An arginine on one of the target's helices offers a long, positively charged side chain to an approaching binder. The target is a response regulator transcription factor from Adlercreutzia, possibly just one domain of it, and the binder is a nanobody (VHH).

Target sequence: LPVRVPLEARCAALAEPFVLSPREAEILVYLARGFSHTYIAKDLVLSVSTVRTHVRNIYRKLGIGKREELIHLVVEE

Starting nanobody: EVQLLESGGGLVQPGGSLRLSCAASGRSISDYIMAWFRQAPGKERELVSEISRDGDTYYADSVKGRFTISRDNSKNTLYLQMNSLKPEDTAVYYCNAKLYSYRRLTPYWGQGTLVTVSS

All structures and binding changes here are computed, and none has been checked by measurement. Numbering runs sequentially along each chain, with no antibody scheme.

The arginine is target R60, and binder L47 and Y58 rest against it. Nearby on the target are a loop carrying P17, F18 and V19, a stretch from K61 to G63, and a helix bearing E69, H72 and L73 that leads to E77. Every substitution is in the binder, and each variant is built on and compared with the current lead, initially the starting nanobody.

## Variant 1

Y58D leaves the nanobody a much weaker binder in the prediction. The CDR2 tyrosine lies against target R60, while the aspartate variant has no reliable pose. An acid seems a natural partner for arginine, but in this background it may not repay the loss of the ring.

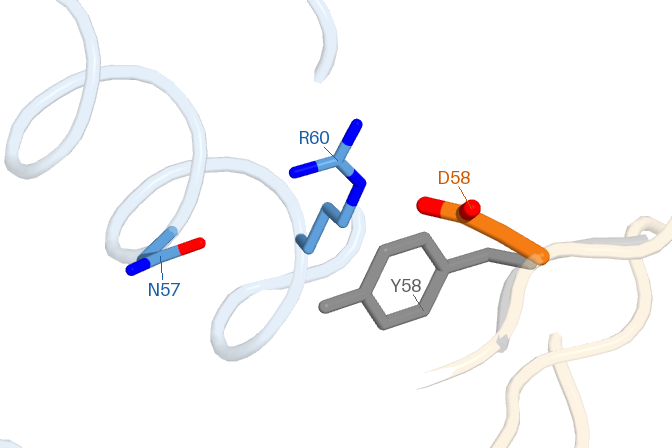
Y58D laid onto the earlier pose near target N57 and R60, with the old side chain gray, the new one orange and target residues blue. The close-ups each come from a single predicted structure, whose polar contacts are dashed; the text follows the consensus of the predictions, so the two can differ.

## Variant 2

Flag on Y100K+R103N+L105W: a large predicted affinity loss. In the lead's CDR3, Y100 touches target I64, E69 and L73, R103 forms a salt bridge with target E77, and L105 sits among target F18, L62 and L73. The variant finds no convincing placement. Lost charge pairing or crowding by tryptophan could contribute, but the substitutions cannot be separated.

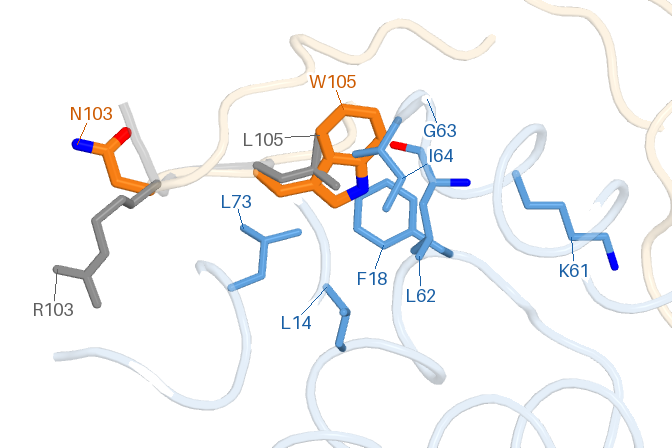
R103N and L105W laid onto the earlier pose, with target residues including F18, L62 and L73.

## Variant 3

If I had to sum up the prediction for R103I in a word, it'd be worse, and by a lot. Binder R103 lies along target H72 and pairs with E77, whereas the isoleucine variant cannot be placed with confidence. A short, branched hydrocarbon probably lacks the reach and polarity this spot needs.

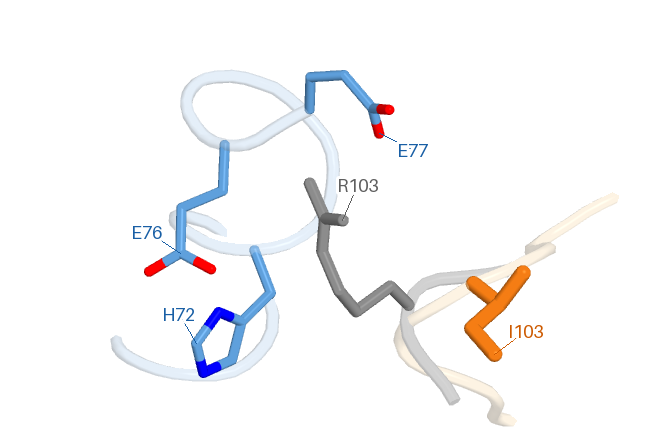
R103I laid onto the earlier pose beside target H72, E76 and E77.

## Variant 4

Y58G+K98R+R103P is expected to leave a far weaker binder, with no dependable pose. Glycine removes the ring against target R60, and proline removes the charge facing target E77. Arginine puts a broader head where CDR3's K98 meets target F18, K61, L62 and G63. Any of these could be costly.

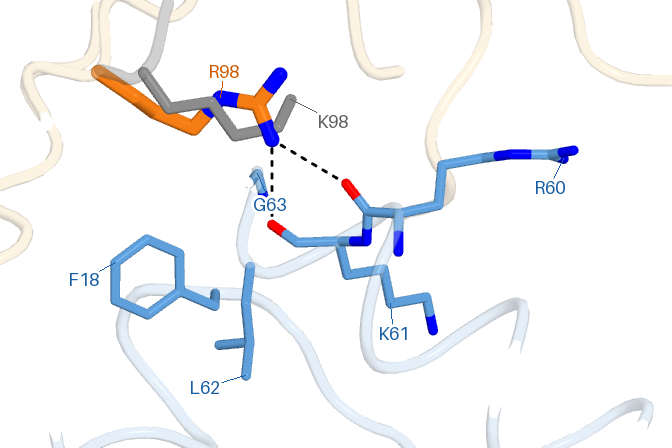
K98R with target F18, R60, K61, L62 and G63.

## Variant 5

Flag on E50R+Y58D+R103N: a steep drop in computed affinity. Binder E50, in CDR2, only grazes target R60, and an arginine there could repel it. The ring at 58 and the salt bridge from 103 go too. No trustworthy pose emerges to distinguish these effects, and the starting nanobody remains the lead.

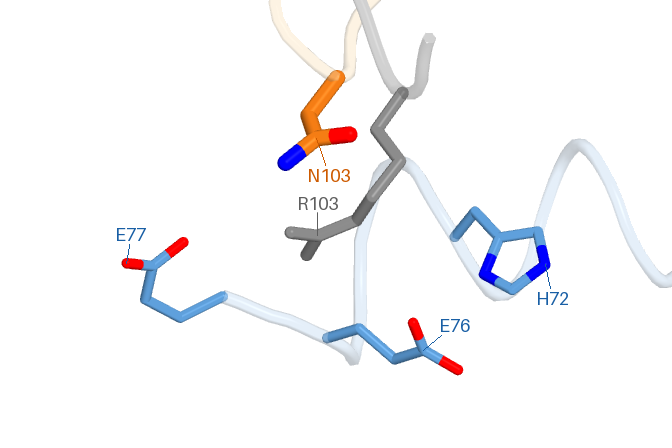
R103N laid onto the earlier pose near target H72, E76 and E77.

## Variant 6

In a word, the prediction for E50D is better. Where glutamate only brushes target R60, aspartate forms a salt bridge with it, so the shorter side chain seems to position the same charge more usefully. A backbone hydrogen bond also appears between binder R45 and target K61. Binder F37, K98 and Y100 lose touch with target V19, K61 and I64, respectively. E50D is carried forward into the current lead.

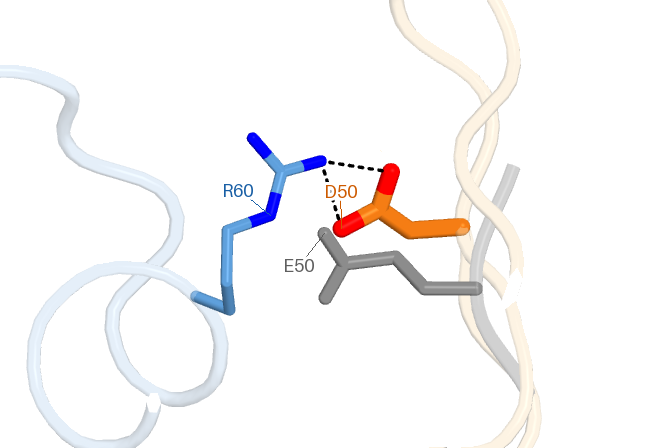
E50D beside target R60.

## Variant 7

D50Y+R103Y+L105I yields a much weaker predicted binder that settles into no clear pose. Binder D50 can no longer pair with target R60. Also gone is binder R103, which in the current lead bridges to target E77 and hydrogen-bonds to the backbone of H72 and V75. Isoleucine at 105 keeps the hydrophobic character facing target F18, L62 and L73, and its own effect is unknown.

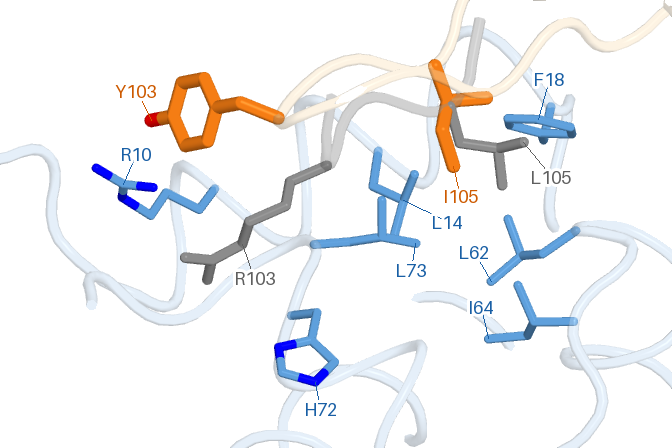
L105I and R103Y laid onto the earlier pose, with target residues including F18, L62, H72 and L73.

## Variant 8

Flag on Y100H: a major loss of predicted affinity. The tyrosine leans on target L73, and with histidine the binder has no reliable placement. A smaller, more polar ring may cover the leucine poorly, though that modest contact hardly explains so large a change.

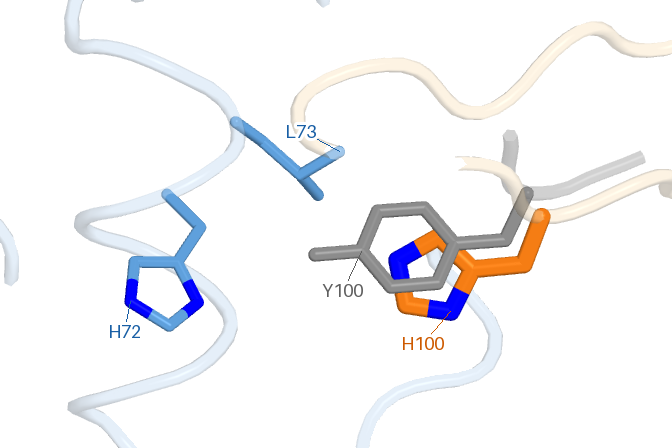
Y100H laid onto the variant's view of target H72 and L73.

## Variant 9

My one-word summary of the P107A prediction is worse. This CDR3 proline touches target P17 and F18, while alanine keeps only F18. Binder W109 also loses target F18, and the hydrogen bond between binder R45 and target K61 disappears. In this background, the proline may help seat the end of the loop.

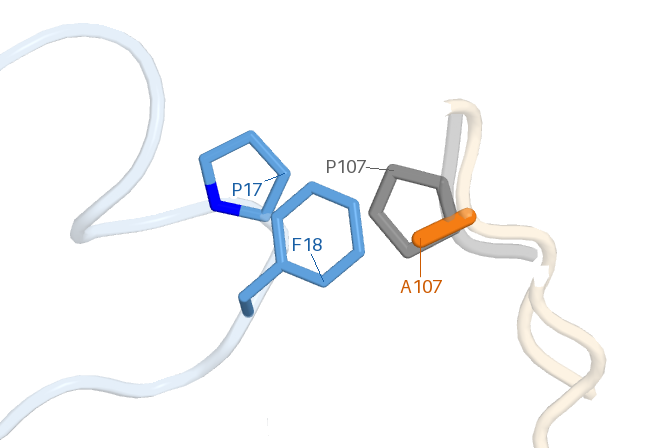
P107A next to target P17 and F18.

## Variant 10

R104K leaves an about equally good binder, as modelled. Both side chains merely skim target L73 from CDR3, so exchanging one long cation for another probably matters little. The current lead keeps R104.

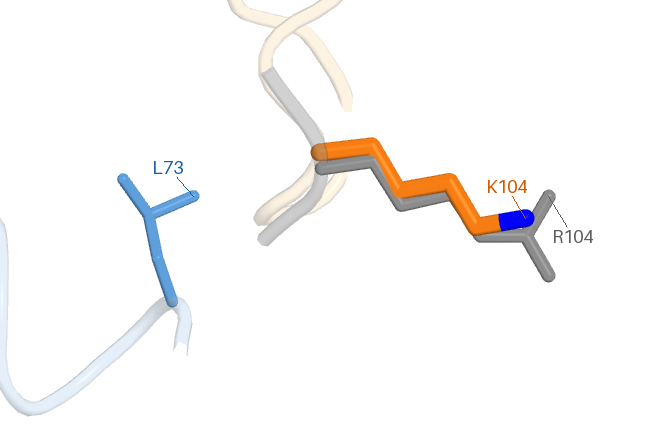
R104K near target L73.

## Variant 11

Flag on I33P+Y58D+P107A: a large predicted affinity gain. In CDR1, P33 settles against target G63, which isoleucine scarcely reaches in the lead. Binder D58 keeps the contact with target R60 and adds salt bridges to both R56 and R60. Binder A107 touches target P17 and F18, as proline does.

Elsewhere, binder F37, L47 and D50 gain close contact with target V19, K61 and R60, respectively. Binder E44 loses target S21, W109 loses target F18, and R45 loses its hydrogen bond to target K61.

Y58D and P107A each lower predicted affinity alone on earlier leads, so context matters. Aspartates at 50 and 58 plausibly work together on the target's arginines, but no single substitution can take the credit. All three are carried forward.

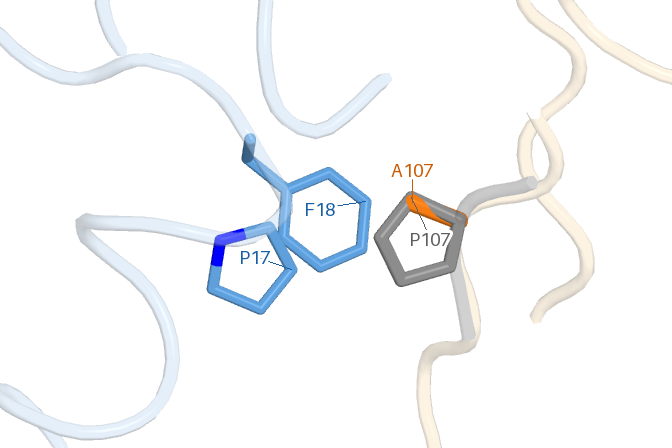
P107A with target P17 and F18.

## Variant 12

If one word has to cover the prediction for K98Y, it is worse, and greatly so. Lysine lies across target F18, K61, L62 and G63. With tyrosine the binder adopts a different pose, in which Y98 hydrogen-bonds to target E68 and touches I71 and V75. The original spot may suit a slender, flexible chain better than a ring.

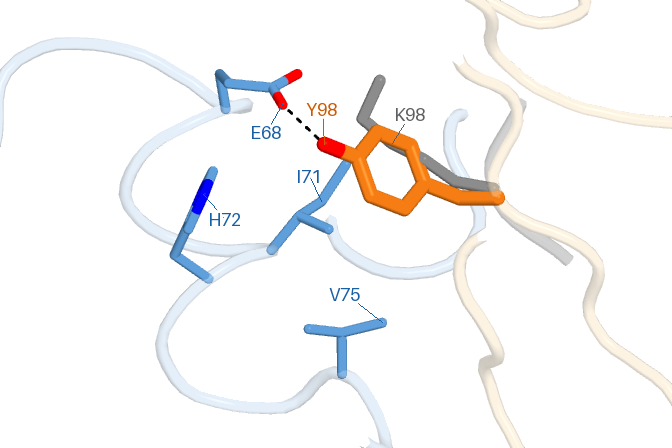
K98Y with target E68, I71, H72 and V75, the old binder laid onto the new pose.

## Variant 13

P33A leaves predicted binding about as strong as before. Alanine meets target G63 just as proline does, and binder Y100 picks up target I64. A compact side chain appears sufficient here, without any need for proline's rigidity. The current lead retains P33.

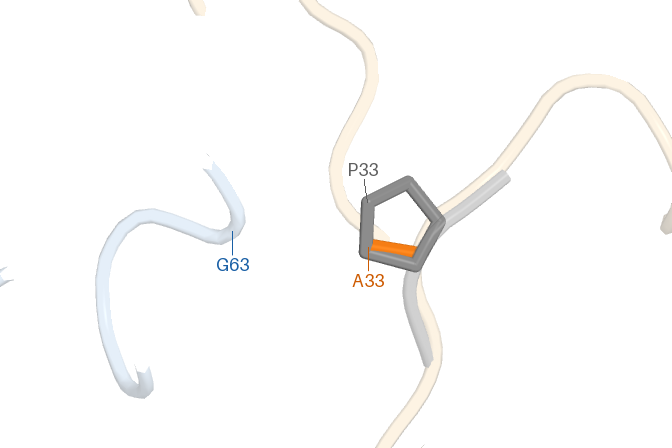
P33A against target G63.

## Variant 14

Flag on D50E: a large loss of expected affinity. Glutamate still touches target R60 and forms the salt bridge, but binder D58 loses its close packing with that arginine, and binder L47 loses target K61. The extra methylene probably disturbs the neighbouring fit. As in variant 6, aspartate is preferred despite the identical charge.

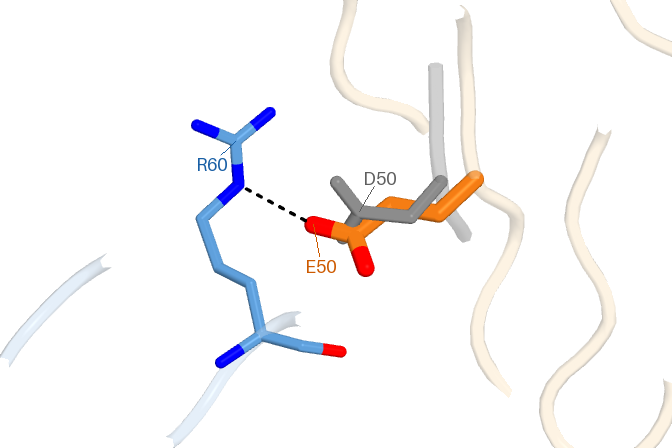
D50E facing target R60.

## Variant 15

Summed up in a word, R103E is predicted to be worse, by a wide margin. In the current lead, the arginine hydrogen-bonds to the backbone of target H72 and V75 and lies against H72 and E77. Glutamate makes no lasting contact, and binder Y100 loses both its packing and its backbone hydrogen bond with target E69. An acid cannot donate to backbone carbonyls and is probably repelled by target E76 and E77.

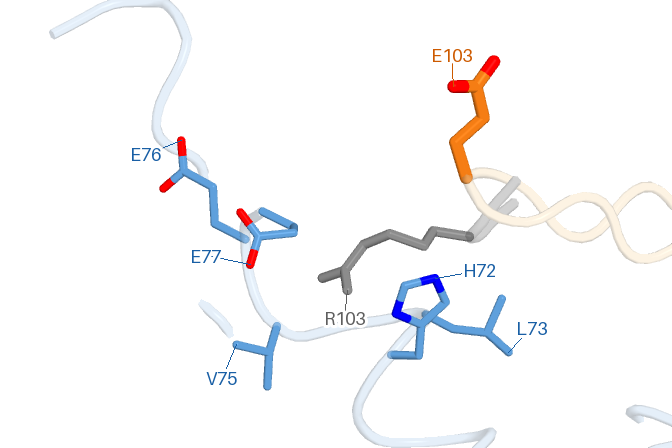
R103E with target H72, L73, V75, E76 and E77.

## Variant 16

D58Q+Y100W+R103N makes for a far weaker binder in the model. Glutamine still touches target R60 but gives up the salt bridges to R56 and R60. Tryptophan contacts target E69, H72 and L73 without tyrosine's hydrogen bond to the E69 backbone. Asparagine barely reaches the residues that R103 engages, and binder L47 loses target K61. The lost polar interactions probably matter, though their shares are unknown.

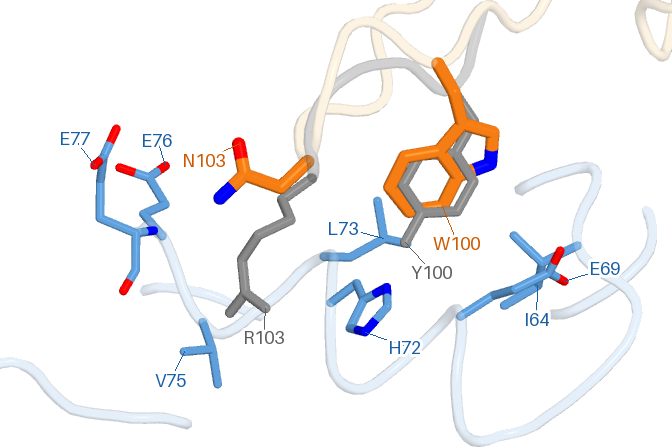
R103N and Y100W with target residues including E69, H72, L73 and E77.

## Variant 17

Flag on D50E+T106S+A107P: a sharp fall in predicted affinity, with no credible pose. In the lead, binder D50 pairs with target R60, T106 in CDR3 just grazes target F18, and A107 touches target P17 and F18. D50E alone is very costly in variant 14, so this result says little about the other two.

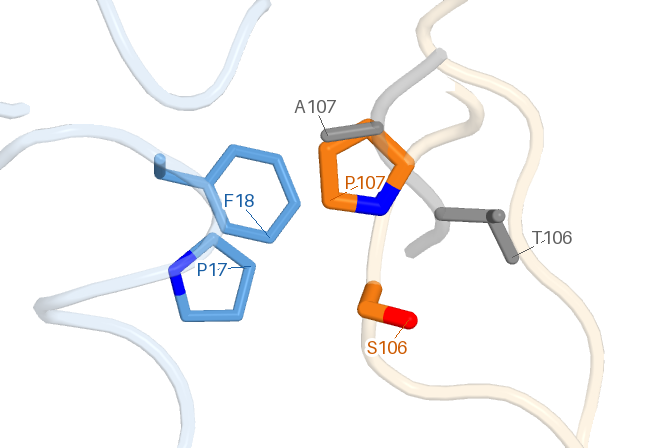
A107P and T106S near target P17 and F18.

## Variant 18

The word for D31Y+D58Y+T106D, as predicted, is worse. Position 31 in CDR1 makes no steady target contact with either side chain, and position 106 only skims target F18 either way. Tyrosine at 58 keeps target R60 in contact but forfeits the salt bridges to R56 and R60, while binder L47 loses target K61. Those bridges are the likeliest explanation, although D58Y is not isolated.

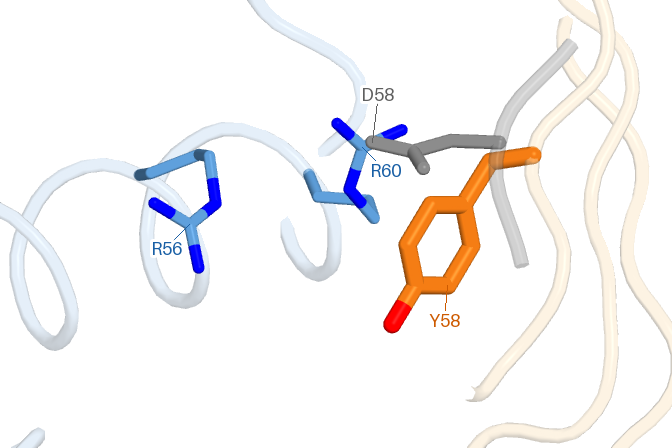
D58Y with target R56 and R60.

## What the target wants

The best design is variant 11, which differs from the start by I33P+E50D+Y58D+P107A. It is predicted to bind far more strongly, with a confidently modelled interface.

Final nanobody: EVQLLESGGGLVQPGGSLRLSCAASGRSISDYPMAWFRQAPGKERELVSDISRDGDTDYADSVKGRFTISRDNSKNTLYLQMNSLKPEDTAVYYCNAKLYSYRRLTAYWGQGTLVTVSS

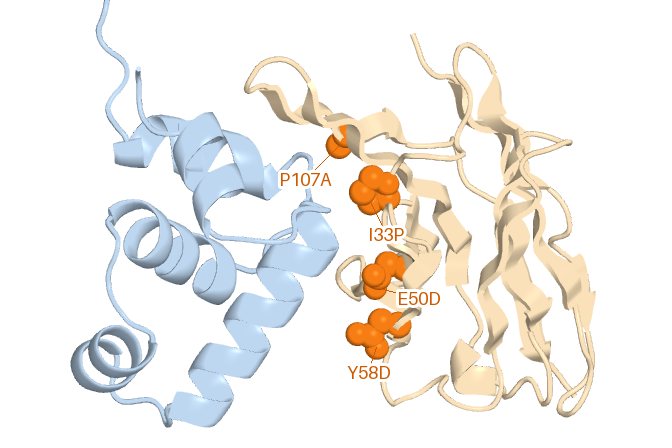
The final complex, with the target pale blue, the binder pale orange and the side chains that differ from the start as orange spheres.

The predictions favor short acidic side chains facing target R56 and R60. Binder position 50 wants aspartate over glutamate. Aspartate at 58 is favored only in company, here with D50, P33 and A107.

In CDR3, they favor slender K98 across target F18 and K61 to G63, Y100 against target E69 and L73, and R103 donating hydrogen bonds to the target backbone at H72 and V75. Binder L105 provides hydrophobic contact with target F18, L62 and L73, though it is never varied alone. Proline or alanine serves at 33, opposite target G63, and 104 accepts arginine or lysine. Alanine at 107 suits target P17 and F18 in the final combination but is unfavorable on its own in an earlier lead.

The framework contributes too, although its preferences are untested. Binder F37, R45 and W109 surround target V19, W109 hydrogen-bonds to the target P17 backbone, and L47 meets target R60 and K61.

The predictions argue against glutamate at 50, tyrosine at 98, histidine at 100, and isoleucine or glutamate at 103. They also caution against judging a substitution by charge alone, or by its result in a single background.